# Design review: an antibody Fv against a bacterial DUF2188 domain-containing protein

A tryptophan on a helix was the most distinctive residue of the site on this target, a bacterial DUF2188 domain-containing protein. The binder was an antibody Fv, and both of its chains met that ring. Every structure and outcome here was computed, with no affinity measurement behind it.

Target sequence: MTKYEYYVVESSFVARVGLGTTERLMPDGSWEDYPDRWEVLTSGRLLESEEQASAKARQLFELSDKRDAEDRK

Starting design: VH: EVQLLESGGGLVQPGGSLRLSCAASGFTFSKYAMSWVRQAPGKGLEWVSAINKNGDRIYYADSVKGRFTISRDNSKNTLYLQMNSLRAEDTAVYYCARSMVRDDTVIELWGRGTLVTVSS VL: QSVLTQPPSVSAAPGQKVTISCSGSSSLFRYNVVSWYQQLPGTAPKLLIYDSNKRASGIPDRFSGSKSGTSATLGITGLQTGDEADYYCGTLDASKAQLVFGGGTKLTVL

Modelled complex:
């Protein structure tokens, strides 16, 4: 069973790191390969749980949507 | 054939400069993070510098920071190392190194190396 | 002195088993995988093990790897004279954003 640790990277996206995997959480809820493991491990802030990671991702997606709506005005 | 071929090594005096090149062939160069790794004669491996696939994140060992500059030109499939203010302790074989596509902290492919000798 | 510590040398007879250790702090190993590299005399290194326990393409299954909180281990069974080489472990030191290698272990097959 694969265990993950979850990071918020640069207050921009949520990533997870497991054995041989580094992935970014996408707005559709899928995980996409993120081969820059260096960035995640060196610039990311470790989150306490998958639940905290999900909450943080939702927050970041909502902020992005709000900014995109403001730019269209 | 998948290949990394280093060039530009040679004899240089302390304080001098050299530019190493690494020609990549047989794979899509722009998909990979790249590193330089050196090995002083009779010594172990020392990582020198790395650059991500797009060139927007660059890392250096403390021993070379401020003196060496890594760069890449994805249109020419070439990795570079500009070495300035060279010192005797920089004498080594310099290897061009390609990371794994899924983990840029793991080196998957090594060139044959080019020798840099820094001597009066 | 590297932050990864390897024994300087190990030896064993053909057909026997050997292990090579790579020691680091728990913080160094917490989130990182360990890779292992083989350097045959007079040649460039090559990747042997990645993700702490996965063999690179073309590497026979008599090579194995494992990792614990402060140590990684390369195991080689069925030793052959062609296994005589220097072996290096490697990982990311995330606190410095730098790759690091161990000092290397010379394997002699007697």
């Amino acid at each position: 069973m694969t265990k993950y640790e979850y990071y918020v990277v640069e207050s921009s996206f949520v990533a997870r790191v497991g054995l041989g995997t580094t992935e970014r959480l996408m707005p559709d809820g899928s995980w996409e390969d993120y081969p820059d493991r260096w960035e995640v491990l060196t610039s990311g802030r470790l989150l306490e749980s998958e639940e905290q990671a999900s909450a943080k991702a939702r927050q970041l997606f909502e902020l992005s949507d709000k900014r995109d709506a403001e730019d269209r005005k | 054939e998948v290949q990394l071929l280093e060039s530009g090594g040679g004899l240089v005096q302390p304080g001098g400069s050299l530019r190493l090149s690494c020609a990549a062939s047989g794979f899509t160069f722009s998909k990979y993070a790249m590193s330089w790794v050196r090995q002083a004669p009779g010594k172990g491996l020392e990582w020198v510098s790395a650059i991500n696939k797009n060139g927007d994140r660059i890392y250096y060992a403390d021993s070379v920071k401020g003196r060496f500059t890594i760069s890449r030109d994805n249109s020419k499939n070439t990795l570079y190392l500009q070495m300035n203010s060279l010192r005797a302790e920089d004498t080594a074989v310099y290897y061009c190194a390609r990371s794994m596509v899924r983990d840029d902290t793991v080196i998957e492919l090594w060139g044959r190396g080019t020798l840099v000798t820094v001597s009066s | 002195q590297s932050v990864l510590t390897q024994p300087p040398s190990v030896s064993a007879a053909p057909g026997q088993k050997v292990t090579i250790s790579c020691s680091g702090s728990s913080s160094l190993f917490r989130y990182n995988v360990v890779s292992w590299y083989q350097q045959l005399p007079g040649t460039a290194p090559k990747l042997l093990i990645y993700d702490s326990n996965k063999r690179a393409s073309g590497i026979p299954d008599r090579f194995s790897g494992s990792k614990s909180g402060t140590s990684a281990t390369l195991g080689i069974t069925g030793l052959q004279t062609g296994d005589e080489a220097d072996y290096y472990c490697g990982t990311l030191d995330a606190s410095k954003a730098q790759l690091v290698f161990g000092g290397g272990t010379k394997l002699t097959v007697l």

Binder residues are labelled heavy or light, and numbering runs sequentially along each chain rather than following an antibody scheme.

In the starting model, the tryptophan, target W38, lay against heavy W47, A50, Y59, D104 and T105 and light L92 and L99. Further along the helix, target L41 met light L92 and A94, and target T42 met light A97. This largely nonpolar patch had an acidic border, where heavy R57 formed salt bridges with target D36 and E39, and heavy R102 paired with target D33. Each trial made replacements in the working design, meaning the best design up to that point.

## 1. Heavy N52Y, heavy D103W and light Y31L

In our computational screen, heavy N52Y, heavy D103W and light Y31L together were predicted to weaken binding greatly. Light Y31 had rested against target E5 and made a backbone hydrogen bond to target R37. Heavy N52 had only grazed target D36, as heavy D103 had target P35 and R37.

The variant could not be placed reliably on the target, so its contacts were unknown. Large aromatic rings in place of small polar side chains may have crowded the loop leading into the target helix, but no single replacement could be blamed. The starting design remained the working design.

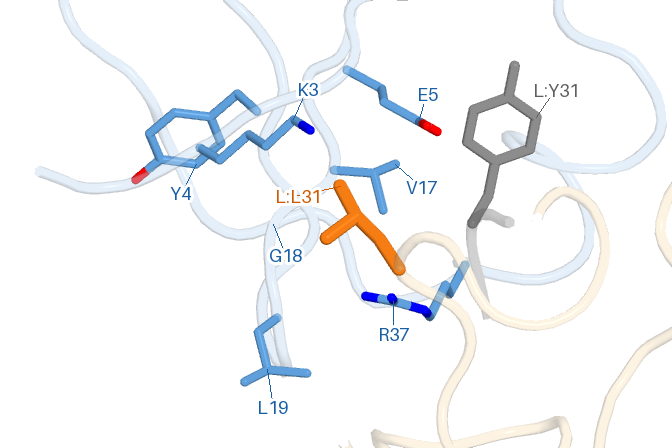
Light Y31L is shown with target K3, Y4, E5, V17, G18, L19 and R37, with the old side chain in gray, the new one in orange and the target residues in blue. Throughout, dashed lines are the polar contacts of just the one model drawn; only those that persist from model to model count as bonds in the text.

## 2. Heavy N52R, R57H and D104L

For heavy N52R, R57H and D104L, the model expected binding to fall. Heavy D104 had hydrogen-bonded to the backbone of target R37 and W38, while its own backbone bonded to that of target P35. Heavy R57 had supplied the salt bridges to target D36 and E39, and heavy N52 had made little contact.

No dependable pose emerged. A leucine side chain cannot form hydrogen bonds, and histidine is shorter than arginine and mostly uncharged, so lost polar contacts were a plausible cause, as was added bulk at heavy 52. None of the replacements was kept.

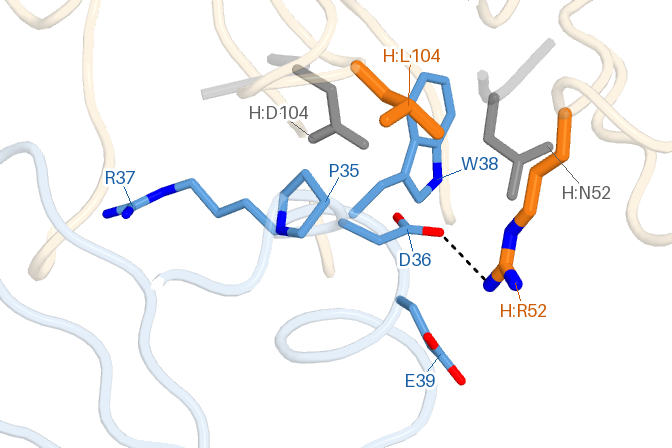
Heavy D104L and N52R are shown with target P35, D36, R37, W38 and E39.

## 3. Heavy R57N, heavy D104N and light S52N

In terms of predicted binding, heavy R57N, heavy D104N and light S52N made the binder superior to the working design. Heavy D104 had held its negative charge close to that of target D36. Heavy N104 kept the packing and the bonds to the target backbone, and it now hydrogen-bonded to target D36 as well. Heavy N57 gave up the arginine's salt bridges for a hydrogen bond to the same aspartate.

Light 52 only brushed target L19 before and after. Elsewhere, heavy D103 settled against target R37, and light V33 lost its packing with target L19. Exchanging a repelling acid for a hydrogen bond donor of similar shape was the likeliest source of the gain, although heavy D104N was never tested alone. All three replacements entered the working design.

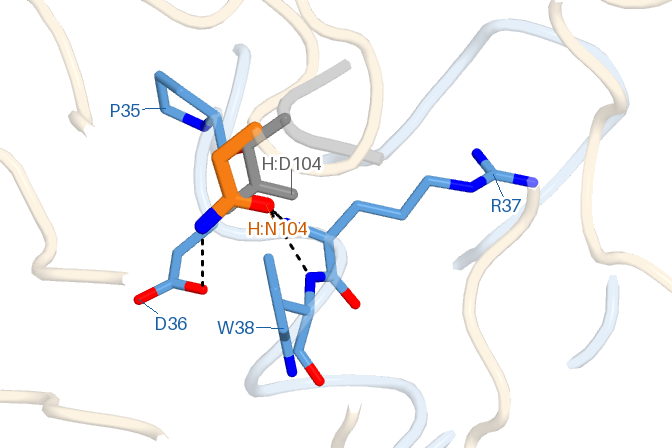
Heavy D104N is shown with target P35, D36, R37 and W38.

## 4. Heavy N104E, light R30W and light N32D

Heavy N104E, light R30W and light N32D were predicted in our screen to weaken binding severely. Heavy N104 had been bonded into the stretch from target P35 to W38, whereas light R30 and N32 had only skimmed target L46 and L41, respectively.

The modelled complex was too uncertain to read. Glutamate probably restored the repulsion with target D36, on a side chain too long for the earlier bonds, though the light chain replacements may also have contributed. The working design was unchanged.

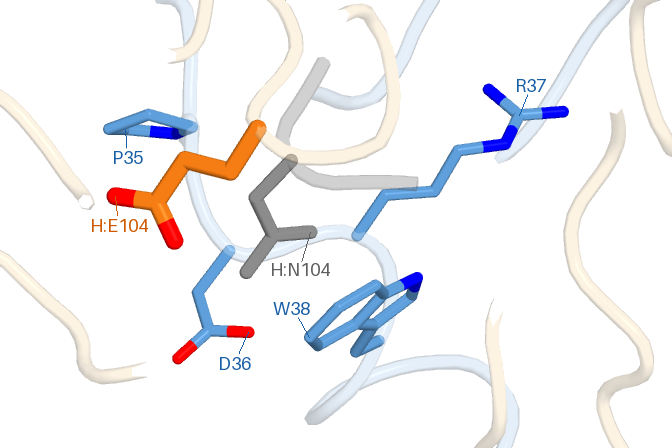
Heavy N104E is shown with target P35, D36, R37 and W38.

## 5. Heavy K53R, S99T and V101L

For heavy K53R, S99T and V101L, the model expected binding to hold. Heavy 53 went from no lasting contact to a faint one with target P35, heavy 99 stayed clear of the target, and heavy 101 grazed target P35 as either valine or leucine. Heavy N104 lost its backbone hydrogen bond with target P35. These conservative replacements at the margin apparently offered the target little that was new, and they were not carried forward.

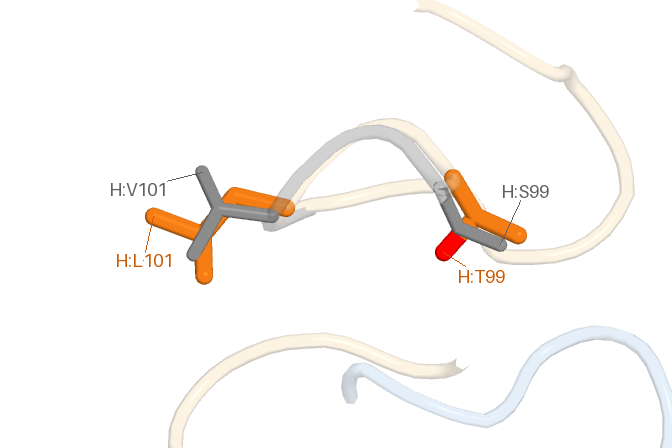
Heavy V101L and S99T are shown, with no target residue near enough to be drawn.

## 6. Heavy D103N

In terms of modelled binding, heavy D103N left the binder on par with the working design. The aspartate had lain against target R37, while the asparagine made only glancing contact with target P35 and R37. An acid at this position therefore seemed dispensable, despite the neighbouring target arginine. The working design kept heavy D103.

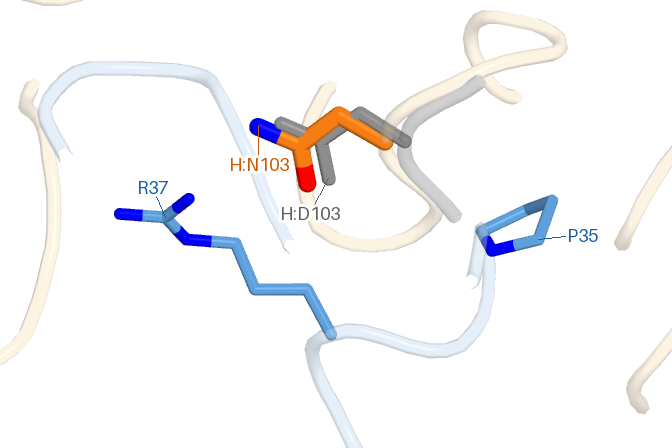
Heavy D103N is shown with target P35 and R37.

## 7. Light Y31R, D51T and L92F

In our computational screen, light Y31R, D51T and L92F were predicted to leave binding about the same. Light R31 kept the tyrosine's packing with target E5 and added a salt bridge to it, a hydrogen bond to target Y7 and a backbone hydrogen bond to target R37. Light 51 moved from grazing target G20 to resting on target L19. Light F92 reached target T42 as well as W38 and L41.

Heavy D103, meanwhile, lost its packing with target R37. The added contacts did not explain the flat outcome, though polar pairs near an interface edge often gain little over bonding to water. The replacements were set aside.

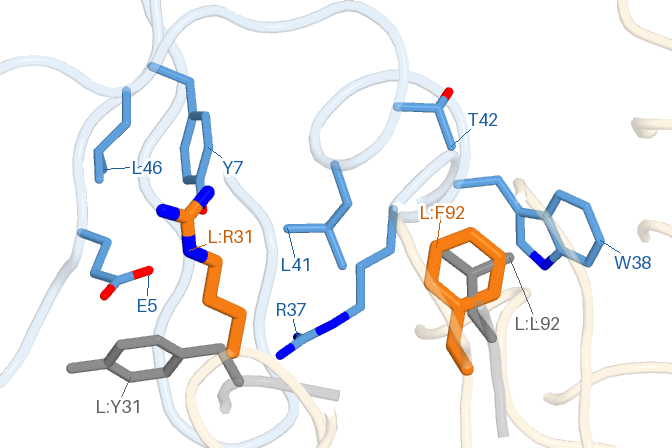
Light Y31R and L92F are shown with target E5, Y7, R37, W38, L41, T42 and L46.

## 8. Heavy N52H, light L92G and light L99F

For heavy N52H, light L92G and light L99F, the model expected binding to fall sharply. In the working design, heavy N52 hydrogen-bonded to target D36, light L92 covered target W38 and L41, and light L99 also lined target W38.

The variant had no trustworthy pose. Glycine likely removed part of the hydrophobic wall around the tryptophan, and histidine may have disturbed the bond to target D36. The effect of the phenylalanine could not be separated from these, and nothing was kept.

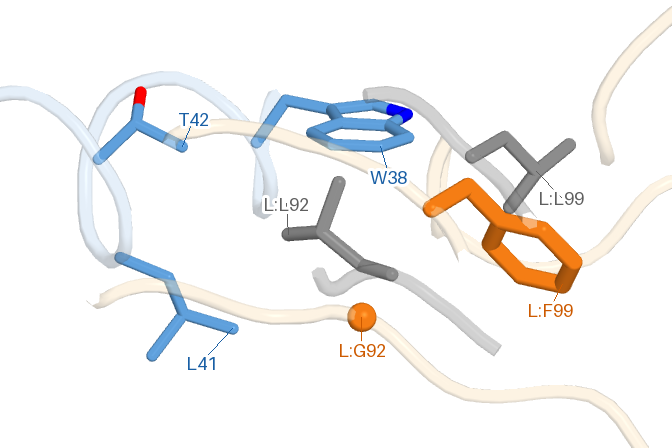
Light L92G and L99F are shown with target W38, L41 and T42.

## 9. Heavy A50W, Y59L and T105Y

In terms of predicted binding, heavy A50W, Y59L and T105Y made the binder far inferior to the working design. Each original residue had touched target W38, and heavy T105 had also met target R37.

The model found no convincing arrangement for the complex. The small side chains at heavy 50 and 105 probably left room for the target's indole ring, and aromatic replacements could have filled the space it needed. The working design stood.

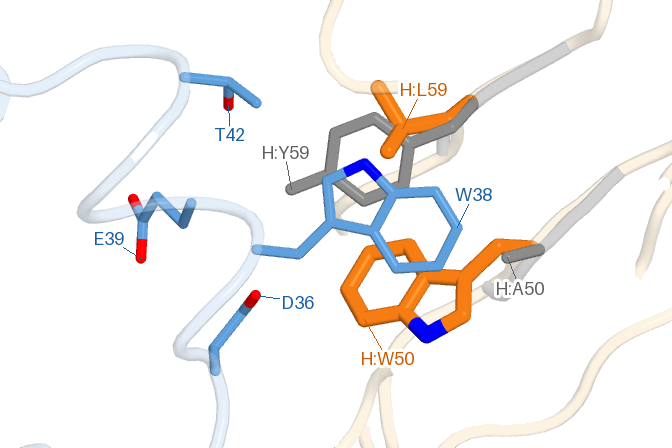
Heavy Y59L and A50W are shown with target D36, W38, E39 and T42, with the variant laid onto the earlier design's pose.

## 10. Heavy Y59D, heavy R102L and light Q98R

Our screen predicted that heavy Y59D, heavy R102L and light Q98R would leave binding essentially unchanged. Heavy D59 still lay against target W38 and added a hydrogen bond to it. Heavy L102 lost the salt bridge with target D33, and light 98 remained at the fringe of target W38.

Light L92 also gained contact with target T42, while heavy N57 lost its hydrogen bond to target D36. The gains and losses may have cancelled, or each may have mattered little. These replacements were not adopted.

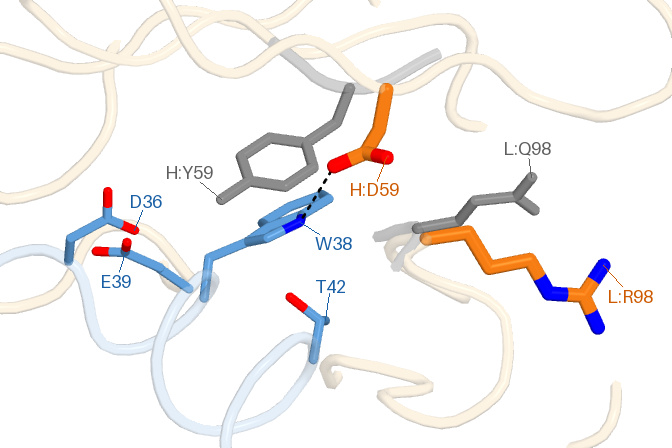
Heavy Y59D and light Q98R are shown with target D36, W38, E39 and T42.

## 11. Light Y31P

For light Y31P, the model expected binding to stay level. Proline preserved the contact with target E5 and also reached target L41. The aromatic ring and hydroxyl of tyrosine thus appeared unnecessary here, and the loop seemed to accept proline's restricted backbone. With no predicted gain, the working design kept light Y31.

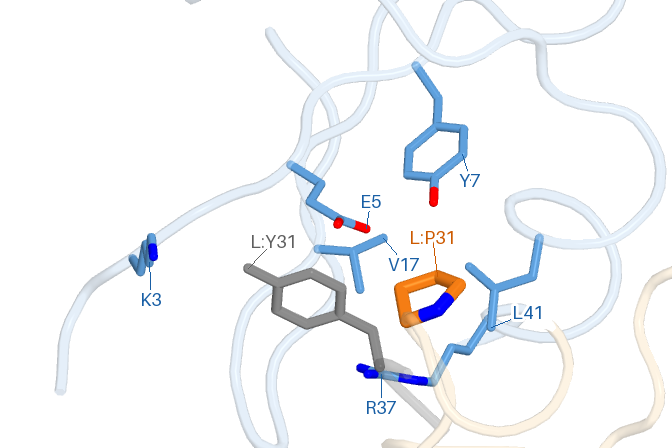
Light Y31P is shown with target K3, E5, Y7, V17, R37 and L41.

## 12. Heavy R102L, light N52W and light L99Y

In computed binding, heavy R102L, light N52W and light L99Y put the binder on par with the working design. Heavy L102 again gave up the salt bridge with target D33, which suggested that this pair was not essential. Light W52, for all its size, only brushed target L19, as the asparagine had.

Light Y99 took over the leucine's contact with target W38, although heavy N104 lost its own packing there. An aromatic ring could evidently fit at light 99, making light L99F a less likely culprit in trial 8. The working design did not change.

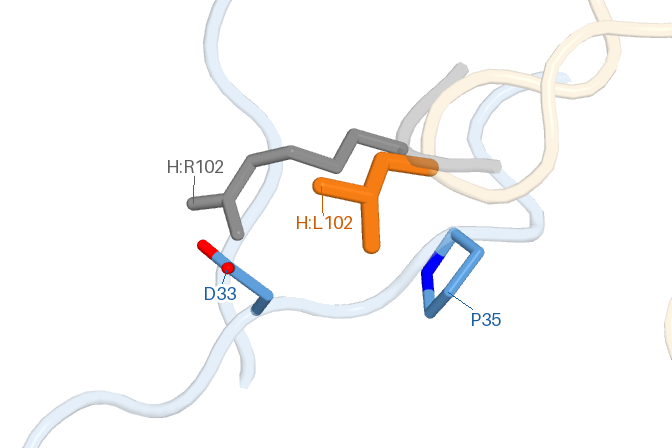
Heavy R102L is shown with target D33 and P35.

## 13. Heavy K53R, light Y31P and light N53S

In our computational screen, heavy K53R, light Y31P and light N53S were predicted to strengthen binding. Heavy R53 lay against target P35, where the lysine had made no lasting contact. Light P31 exchanged the tyrosine's packing with target E5 for a backbone hydrogen bond to target R37. Light 53 stayed off the target in both forms.

Packing by the long arginine side chain and a stiffer light chain loop may have worked together. However, heavy K53R had brought no gain with its partners in trial 5, nor had light Y31P alone in trial 11, so the credit belonged to the combination. All three joined the working design.

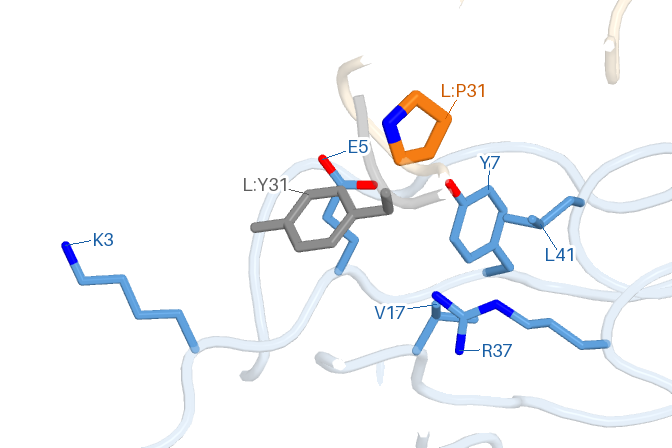
Light Y31P is shown beside target K3, E5, Y7, V17, R37 and L41.

## 14. Heavy D103N

For heavy D103N, the model expected binding to rise. Both aspartate and asparagine rested on target R37, and the differences appeared elsewhere. Light N32 gained a hydrogen bond to target R37 and packing with target L41, light V33 returned to target L19, and heavy N104 lost its backbone bond with target P35.

Removing the charge may have freed target R37 to engage the light chain. The same replacement had been neutral in trial 6, so its benefit apparently depended on the changes from trial 13. It was carried forward.

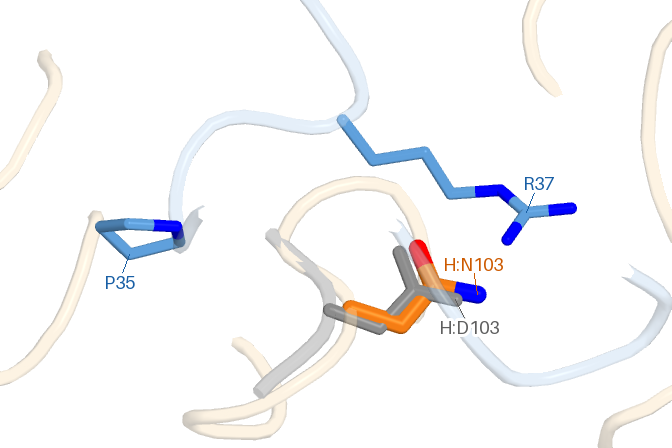
Heavy D103N is shown beside target P35 and R37.

## 15. Heavy Y59F, light D51N and light A94S

In terms of predicted binding, heavy Y59F, light D51N and light A94S made the binder far inferior to the working design. Heavy 59 still met target W38, light 51 still skimmed target L19 and G20, and light 94 still touched target L41. The visible loss was at light N32, which let go of target R37 and L41.

A serine hydroxyl may have suited the nonpolar target L41 poorly, but the contacts of the replaced residues did not explain so large a drop. The replacements were rejected.

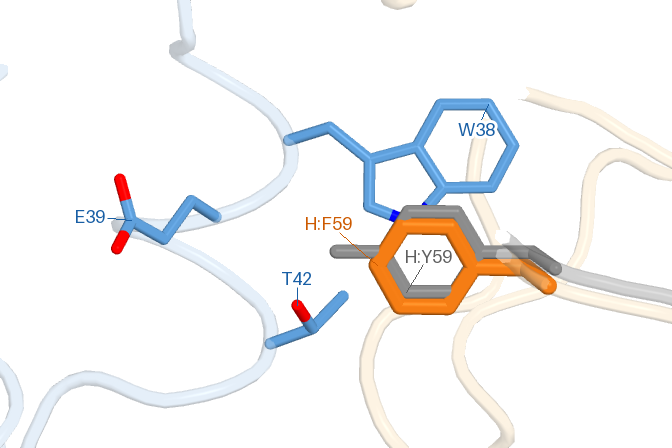
Heavy Y59F is shown with target W38, E39 and T42.

## The final design

The best design came from trial 14. It carried heavy K53R, R57N, D103N and D104N and light Y31P, S52N and N53S. It was predicted to bind far better than the starting design, and its interface was modelled with confidence.

Final design: VH: EVQLLESGGGLVQPGGSLRLSCAASGFTFSKYAMSWVRQAPGKGLEWVSAINRNGDNIYYADSVKGRFTISRDNSKNTLYLQMNSLRAEDTAVYYCARSMVRNNTVIELWGRGTLVTVSS VL: QSVLTQPPSVSAAPGQKVTISCSGSSSLFRPNVVSWYQQLPGTAPKLLIYDNSKRASGIPDRFSGSKSGTSATLGITGLQTGDEADYYCGTLDASKAQLVFGGGTKLTVL

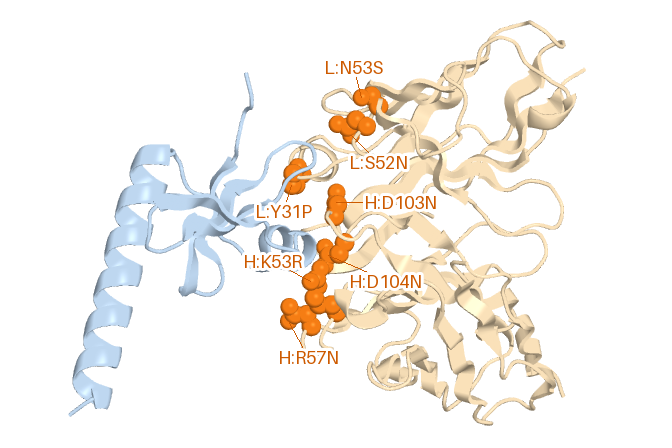
The whole final complex is shown with the target in pale blue, the binder in pale orange and the side chains that differ from the start as orange spheres.

## What this target wanted from a binder

The predictions favored a pocket for target W38, lined by heavy W47 and Y59, small side chains at heavy 50 and 105, and sizeable hydrophobic ones at light 92 and 99. Alanines at light 94 and 97 extended that surface over target L41 and T42.

Around target D36, they favored short, neutral hydrogen bond donors, with asparagine at heavy 52, 57 and 104. Heavy N104 also bonded to the backbone of target R37 and W38. Once heavy R53, light P31 and light S53 were present, asparagine was preferred at heavy 103 too, where it shared target R37 with light N32. Salt bridges joined heavy R102 to target D33 and light R30 to target E5, but variants that removed or added such outlying pairs could come out level.

The predictions argued against an acid or leucine at heavy 104, larger residues at heavy 50, 52 and 105, and glycine at light 92, and they suggested caution with a polar side chain at light 94. Each of those warnings came from grouped replacements and so remained an inference. Overall, they favored a binder that enclosed target W38 without crowding it and met target D36 with uncharged amides.